Scientist: What sort of surface does the antibody cover on YhbY, the ribosome assembly RNA-binding protein from Fluviispira? These are the chains I have, each numbered sequentially from its first residue.
Target: MARDIKQHKFSEILSSEQKAKLKGKAHHLKSTVQVGSQGFSETVVKEILLALEKHELIKVQLPGNSDAEAKNSQKDEIAQLLPKHTHVIGRIGRSLILYFEKEPSEAKITLKSL
Starting design, heavy and light: VH: EVQLVESGGGLVQPKGSLKLSCAASGFTISKYIMNWVRQAPGKGLEWVARIQNRGGKIVTYYADSVKDRFTISRDDSQSMLYLQMNNLKTEDTAMYYCVRYKSSYWGQGTSVTVSS VL: DIQMTQSPASLSASVGETVTITCRASGNIYDLVAWFQQKQGKSPQLLVYNSGYLEDGVPSRFSGSGSGTQYSLKINSLQPEDFGSYYCQHFSPSSWTFGGGTKLEIK

The two are predicted to dock like this:
């Protein structure tokens, strides 16, 4: 039996309203993955993957002293290293806010519940 | 539509050189981790080289088997990925694939035969 | 450097059977594993990435699992189109390493 791939109903781009609500939820988050000067090492990537799987919405603290080019490069690199349905919600200072969109039946934070 | 098209393969003598090209379309090549992967006849897949932006700079990586002989590069304005292969050996004989990470997109390959 | 030992090297199975292919890494690879299918004469196709995430369009009869140094690809209820070669692959920030491959043949 062929599976209906439409069950993956994953967003390509989140709306401004969805991002704002997720940012609100992220303000009180206690856990943060730290990215050192060596960038996204295997260990750091694994920490991010575990945090996304467990919490779905996380903060990742990036190295300081980044210009606009470096900031864009960091965003592009991490997006490729993470599951496809991981959304960059926004940036607060050195923190990048990430949301991992799961199937609604498995999710702790669903886009419908926002 | 994402497409990757390799070219530049052929027959070459040992210690010779070839430059492979990969024309990329449907995406901005500089935003992605790009790779060359090869497969010797009847053998498995072997990663060759990688190019990406990291921290706003271009960085490259090579398999030990090709280090100092092969150079990966790209031309972002023409959306081209390259592999310059020098000092070729018979064990470099393979189909060469251009691959975009997350490895969803592979070209059809270009064949390189190193033989006297 | 991480080495990937894939087993079995070849496997014969009938349509409808369930098979499991494994990869063992020489050190912890932090779930940074992909699985590929290659049909004869074709380019490889991604099935699974980051250990257990299914690529879009891949049938749900495929699944990946594992942690630490041991990872598996499971194919439930084999279909005729599933026969071919399978490769695991470790992605690291600086390199890729493929397993030796598994040739899955019809019994």
């Amino acid at each position: 039996m062929a599976r209906d791939i439409k069950q993956h109903k994953f967003s390509e781009i989140l709306s401004s309203e969805q991002k704002a609500k997720l940012k609100g939820k992220a303000h009180h988050l206690k856990s943060t993955v730290q990215v050192g000067s060596q960038g996204f090492s295997e260990t750091v990537v694994k920490e991010i993957l575990l945090a996304l799987e467990k919490h779905e919405l996380i903060k990742v603290q990036l190295p300081g002293n980044s210009d606009a080019e470096a900031k864009n490069s960091q965003k592009d690199e991490i997006a490729q290293l993470l599951p496809k349905h991981t959304h960059v919600i926004g940036r607060i200072g050195r923190s990048l806010i990430l949301y991992f969109e799961k199937e609604p039946s498995e999710a702790k934070i669903t886009l419908k519940s926002l | 539509e994402v497409q990757l098209v390799e070219s530049g393969g052929g027959l070459v003598q040992p210690k010779g050189s070839l430059k492979l090209s990969c024309a990329a379309s449907g995406f901005t090549i500089s935003k992605y981790i790009m790779n060359w992967v090869r497969q010797a006849p009847g053998k498995g897949l072997e990663w060759v080289a990688r190019i990406q932006n990291r921290g706003g700079k271009i960085v490259t990586y090579y398999a030990d088997s090709v280090k100092d002989r092969f150079t990966i590069s790209r031309d972002d304005s023409q959306s081209m990925l390259y592999l310059q292969m020098n000092n070729l050996k018979t064990e470099d004989t393979a189909m060469y694939y251009c691959v975009r990470y997350k490895s969803s997109y592979w070209g059809q390959g270009t064949s390189v035969t190193v033989s006297s | 450097d991480i080495q990937m030992t894939q087993s079995p090297a070849s496997l014969s199975a009938s349509v409808g059977e369930t098979v499991t292919i494994t990869c063992r890494a020489s050190g912890n690879i932090y779930d940074l594993v992909a699985w590929f299918q290659q049909k004869q004469g074709k380019s490889p196709q991604l099935l699974v990435y980051n250990s257990g995430y299914l690529e879009d369009g891949v049938p749900s009869r495929f699944s990946g699992s594992g942690s630490g140094t041991q990872y598996s690809l499971k194919i439930n209820s084999l279909q005729p189109e599933d026969f071919g070669s399978y490769y695991c692959q470790h992605f690291s920030p600086s390199s890729w390493t493929f397993g030796g491959g598994t040739k899955l043949e019809i019994k």

Colleague: It covers a mixed surface. Helices offer acidic E42, E53 and E77 beside greasy V45, L49 and L81, while nearby loops bring F10, F40, K84 and H85. In the starting design, heavy R54 forms a salt bridge with target E77, heavy I33 sits against target Q80, and light Y53 hydrogen-bonds to target E53. Everything here, structures and outcomes alike, is computed by a prediction model; no experiment has tested it.

Scientist: Take light F91->Y, in CDR-L3. How does that mutant compare with the parent, the starting design?

Colleague: Predicted affinity stays about level, so the parent is unchanged. F91 rests against target L81, and Y91 holds no lasting contact with the target. That greasy contact probably contributes little in the model.

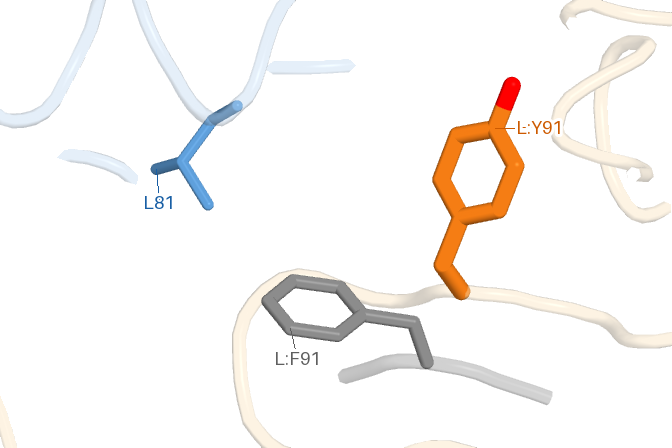
Light F91->Y near target L81, with the old side chain in gray, the new one in orange and the target in blue. The close-ups each come from a single predicted structure, whose polar contacts are dashed; the discussion ignores those that don't recur across predictions.

Scientist: And heavy Y101->S, in CDR-H3?

Colleague: Predicted binding is essentially unchanged, and the parent stays. Y101 lies against target Q80; S101 is far smaller but hydrogen-bonds to the same residue. Elsewhere, heavy R54 gains a hydrogen bond to the backbone of target F40, while heavy G55 loses its backbone bond to target S73. Perhaps the new polar contacts make up for the lost ring.

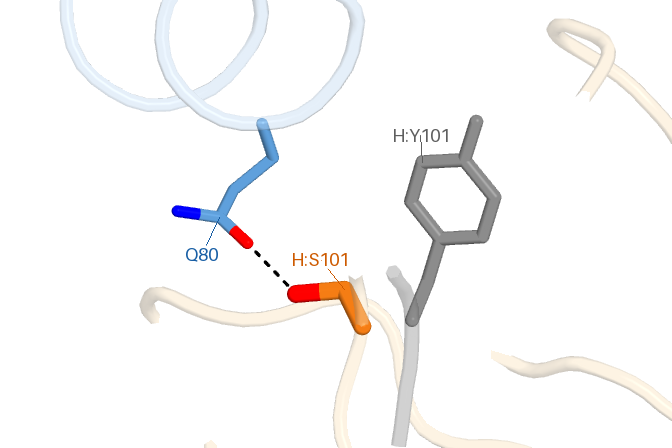
Heavy Y101->S beside target Q80.

Scientist: What about a double mutant, light Y49->E with light Y53->I? The first is in the framework, the second in CDR-L2.

Colleague: The pair has no clear effect on predicted affinity, and it is not carried forward. Y49 touches target K84; E49 leans on target P83 and hydrogen-bonds to the backbone of K84. Y53 gives up its hydrogen bond to target E53 and its contact with target F100, and I53 meets P83 instead. Gains and losses may cancel, but the pair can't show what either substitution does alone.

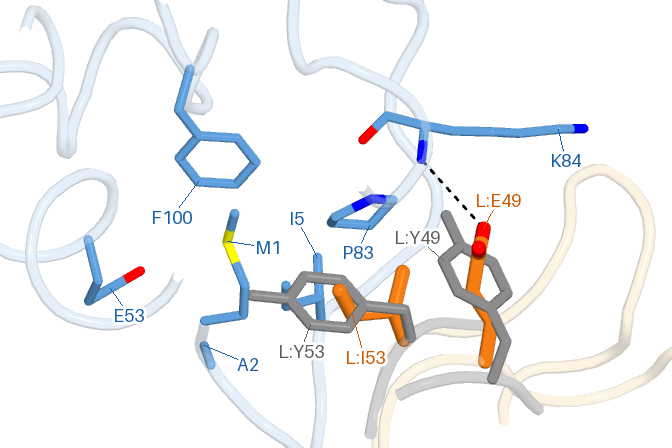
Light Y49->E and Y53->I, drawn with target M1, A2, I5, E53, P83, K84 and F100.

Scientist: Next is heavy Q52->R, in CDR-H2.

Colleague: Predicted affinity increases, and this mutant becomes the parent. Q52 hydrogen-bonds to target E77; R52 forms a salt bridge with it and also hydrogen-bonds to the backbone of target F40. The pose shifts, and heavy R54 leaves E77 for target Q38, G39 and F40. A positive charge opposite an acidic residue is the likely benefit.

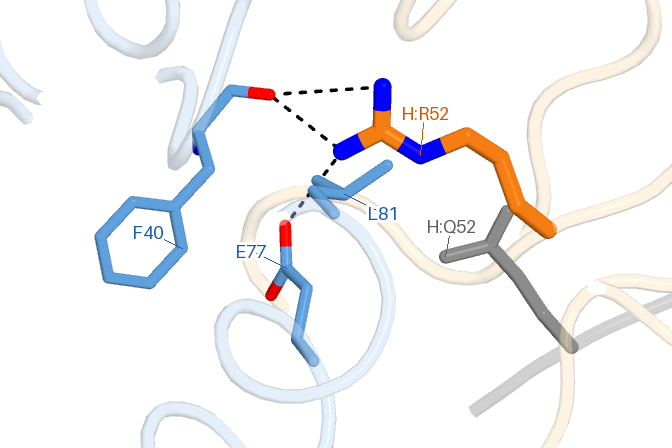
Heavy Q52->R with target F40, E77 and L81.

Scientist: Onto that parent, light Y49->L?

Colleague: This substitution is predicted to improve binding, so L49 joins R52 in the parent. Y49 touches target K84 and H85 and hydrogen-bonds to H85, whereas L49 keeps only K84. As the pose shifts, light E55 loses its salt bridge with K84, but light D56 also moves away from target E12. Relief of that repulsion between two negative charges may help.

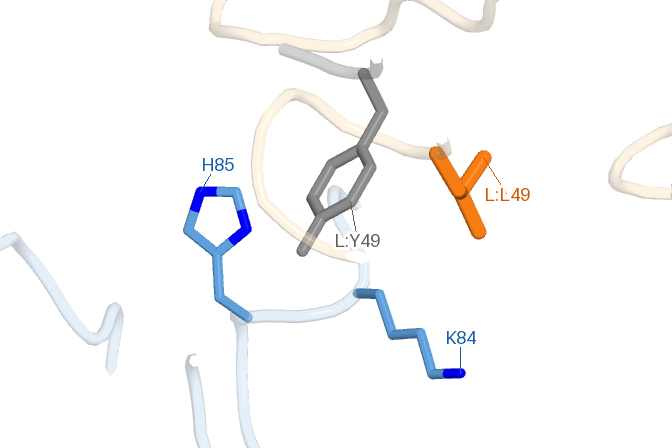
Light Y49->L with target K84 and H85.

Scientist: Heavy I33->Y, in CDR-H1?

Colleague: Predicted affinity falls sharply, and the parent stands. I33 nestles against target Q80 and L81. Y33 keeps the backbone bond to Q80 and adds a hydrogen bond to target E77, but the pose shifts: heavy R52 loses its bond to the backbone of F40, and heavy R54 loses G39 and F40. The larger ring probably crowds its neighbors.

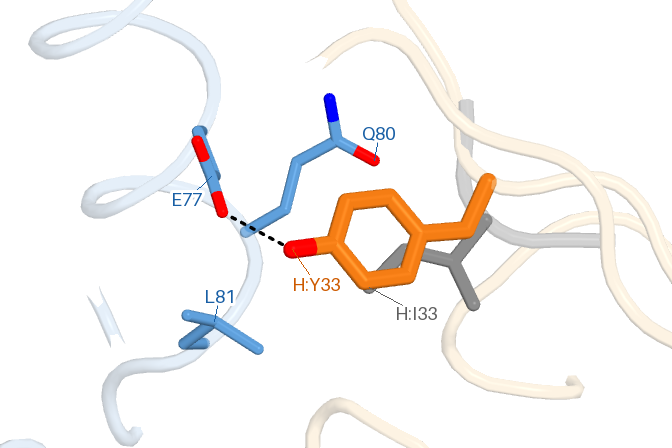
Heavy I33->Y with target E77, Q80 and L81.

Scientist: Light S94->T, in CDR-L3, adds just one methyl group. Does that matter?

Colleague: It is predicted to impair binding, so S94 stays. In this parent S94 hydrogen-bonds to target E42; T94 touches E42 without that bond. Light Y53 also loses a hydrogen bond to the backbone of target H85. The added bulk may fit less well here.

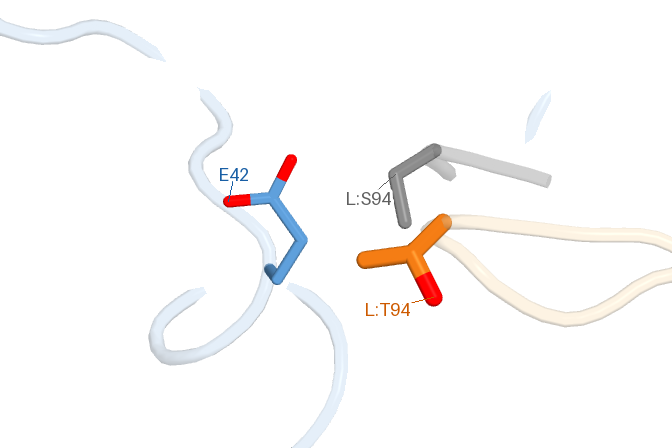
Light S94->T beside target E42.

Scientist: Heavy G55->L, in CDR-H2?

Colleague: Predicted affinity decreases, and the parent keeps its glycine. G55 makes only slight contact with target S37, Q38, G39 and E77. L55 reaches S37, G39, P63 and Q74, and its backbone bonds to E77, so the mutant has more contacts yet scores as a weaker binder. A greasy side chain next to polar S37 and Q74 is plausibly a poor match.

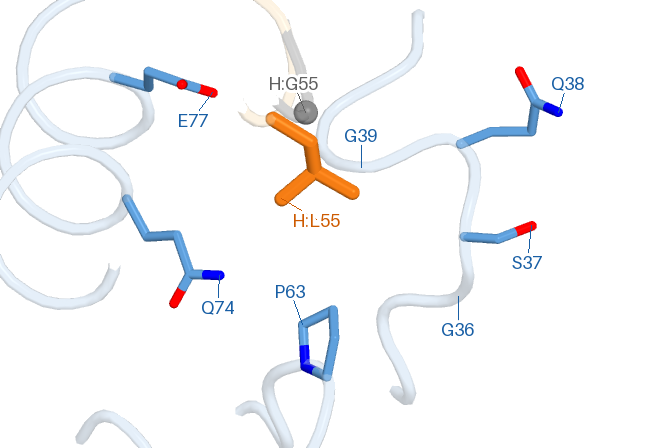
Heavy G55->L with target G36, S37, Q38, G39, P63, Q74 and E77.

Scientist: Now a pair, heavy Y101->I and light P93->A, both in the third CDR loops.

Colleague: Together they raise predicted affinity, and both enter the parent. Y101 touches target Q80 and hydrogen-bonds to its backbone; I101 keeps the touch but not the bond. A93 meets target E42 and V45 just as P93 does. The contacts don't explain the gain, and nothing here divides the credit.

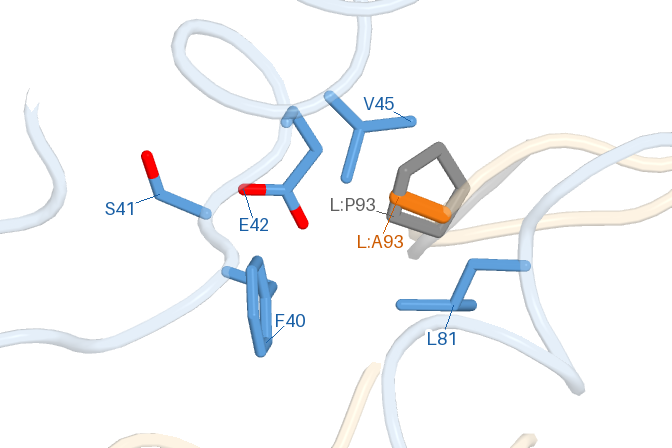
Light P93->A with target F40, S41, E42, V45 and L81.

Scientist: With that parent, light L49->Y plus light S94->T?

Colleague: The double mutant is predicted to impair binding, and the parent holds. Y49 regains target H85, and light E55 regains its salt bridge with K84. But heavy R52 loses its salt bridge with E77, and light N28 its hydrogen bond to E53. T94 touches E42, as S94 does in this parent. Losing the R52 charge pair may weigh most, though the pair leaves each substitution's share open.

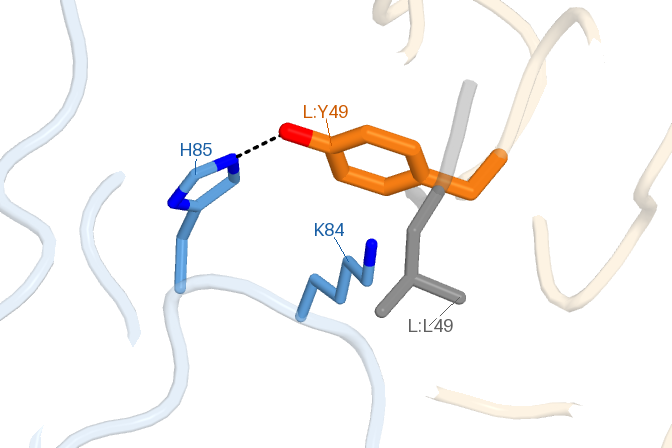
Light L49->Y with target K84 and H85.

Scientist: Light S51->A, in CDR-L2?

Colleague: Predicted affinity drops by a large margin, so S51 remains. Neither S51 nor A51 has a steady contact with the target, and no other contact changes. The interface gives no explanation.

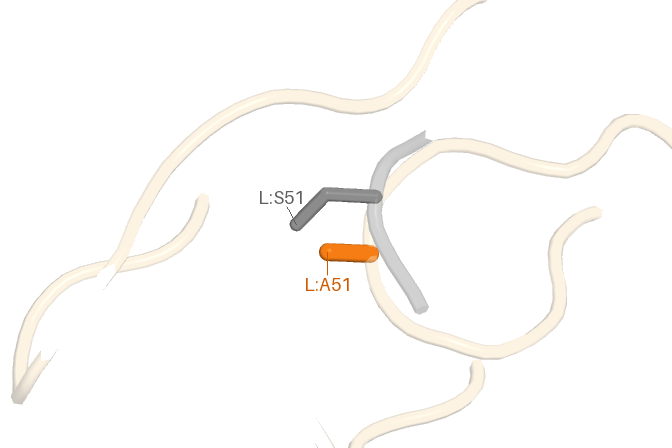
Light S51->A, with no target residue close enough to be drawn.

Scientist: Light L49->Y on its own, then?

Colleague: Predicted affinity falls, and L49 stays in the parent. Y49 again touches K84 and H85 and hydrogen-bonds to H85, and light E55 again pairs with K84. The shifted pose also returns light D56 to the neighborhood of target E12 and costs light N28 its bond to E53. The renewed repulsion between D56 and E12 is a likely cost.

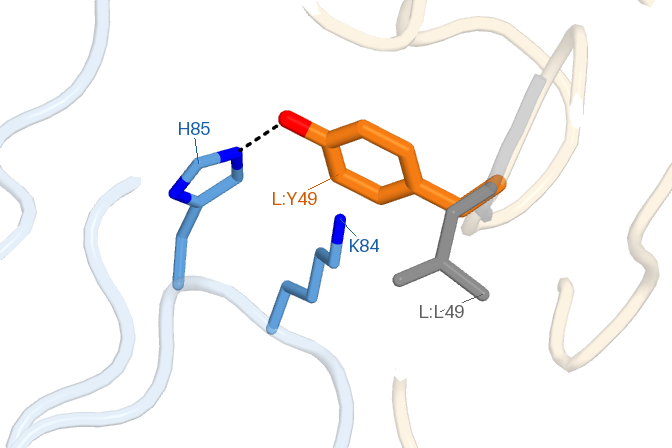
Light L49->Y with target K84 and H85, the old binder laid onto the new pose.

Scientist: Light Y30->L, in CDR-L1, together with light G52->K, in CDR-L2?

Colleague: This pair is predicted to impair binding severely, and the parent is kept. Y30 lies against target L49, L50 and E53; L30 keeps the two leucines, gives up E53 and touches target K46. G52 sits loosely near target H8, K9 and F10, while K52 forms a salt bridge with target E106. Light N28 and D31 lose their hydrogen bonds to E53 and H85. The loss of those polar contacts may contribute, but this mutant can't say which substitution is to blame.

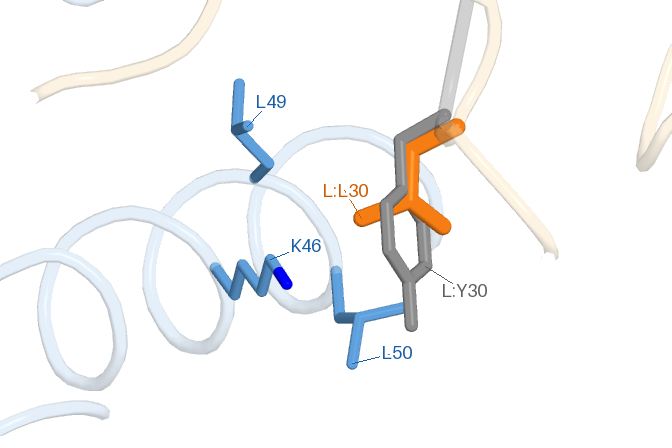
Light Y30->L with target K46, L49 and L50, the old binder laid onto the new pose.

Scientist: And light G52->K by itself?

Colleague: Predicted affinity again falls heavily, so the parent keeps G52. K52 pairs with target E53, but the antibody settles in a different pose. A long, positively charged side chain probably suits a spot beside target K9 badly. This substitution is harmful alone; the effect of Y30->L remains unknown.

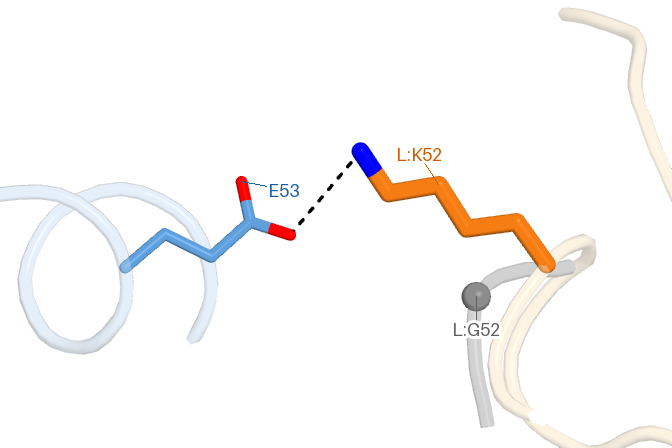
Light G52->K with target E53, the old binder laid onto the new pose.

Scientist: Heavy R52->Q, on the same parent?

Colleague: It is predicted to impair binding severely, and R52 stays. Q52 still hydrogen-bonds to target E77, but the salt bridge, the bond to the backbone of F40 and the contact with L81 all go, and the pose is different. Losing the positive charge opposite E77 is the likely reason.

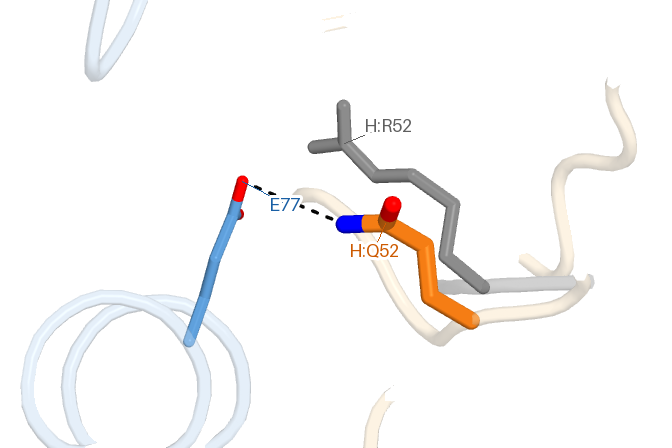
Heavy R52->Q with target E77, the old binder laid onto the new pose.

Scientist: Which design does that leave as the best?

Colleague: The parent with heavy Q52->R and Y101->I and light Y49->L and P93->A. Its predicted affinity is far above that of the starting design, and its modelled interface is confident.
Best design, heavy and light: VH: EVQLVESGGGLVQPKGSLKLSCAASGFTISKYIMNWVRQAPGKGLEWVARIRNRGGKIVTYYADSVKDRFTISRDDSQSMLYLQMNNLKTEDTAMYYCVRIKSSYWGQGTSVTVSS VL: DIQMTQSPASLSASVGETVTITCRASGNIYDLVAWFQQKQGKSPQLLVLNSGYLEDGVPSRFSGSGSGTQYSLKINSLQPEDFGSYYCQHFSASSWTFGGGTKLEIK

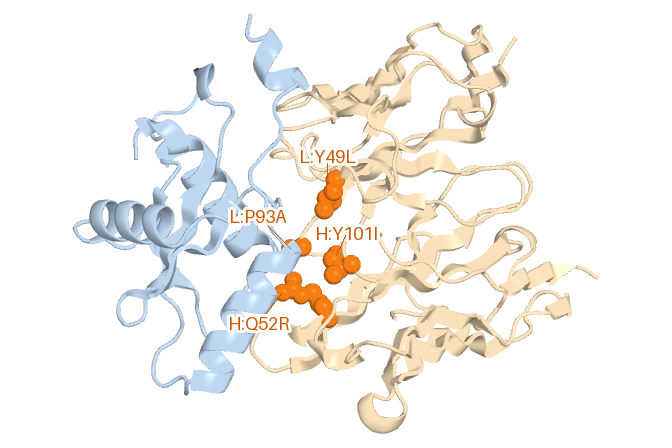
The whole final complex, target in pale blue and binder in pale orange, with the side chains that differ from the start as orange spheres.

Scientist: So what does this target want from a binder?

Colleague: The predictions favor a positive charge facing target E77: arginine at heavy 52 beats glutamine in both directions. Heavy R54 reaches the loop from Q38 to S41, though it is never varied. Heavy 33 favors compact, greasy isoleucine over tyrosine. Heavy 101 seems tolerant: serine matches tyrosine, and isoleucine arrives only alongside light A93, so its own value is uncertain.

On the light chain, position 49 favors leucine against K84 over tyrosine. Y53 spans F10 to E12 as well as K84 and H85 in the best model, but it is varied only together with position 49. Light 94 favors small, polar serine beside E42.

The predictions advise against bulk at heavy G55, lysine at light G52 and alanine at light S51, the last for reasons the contacts don't show. They also warn against counting contacts: several mutants gain some and are still predicted to bind less well.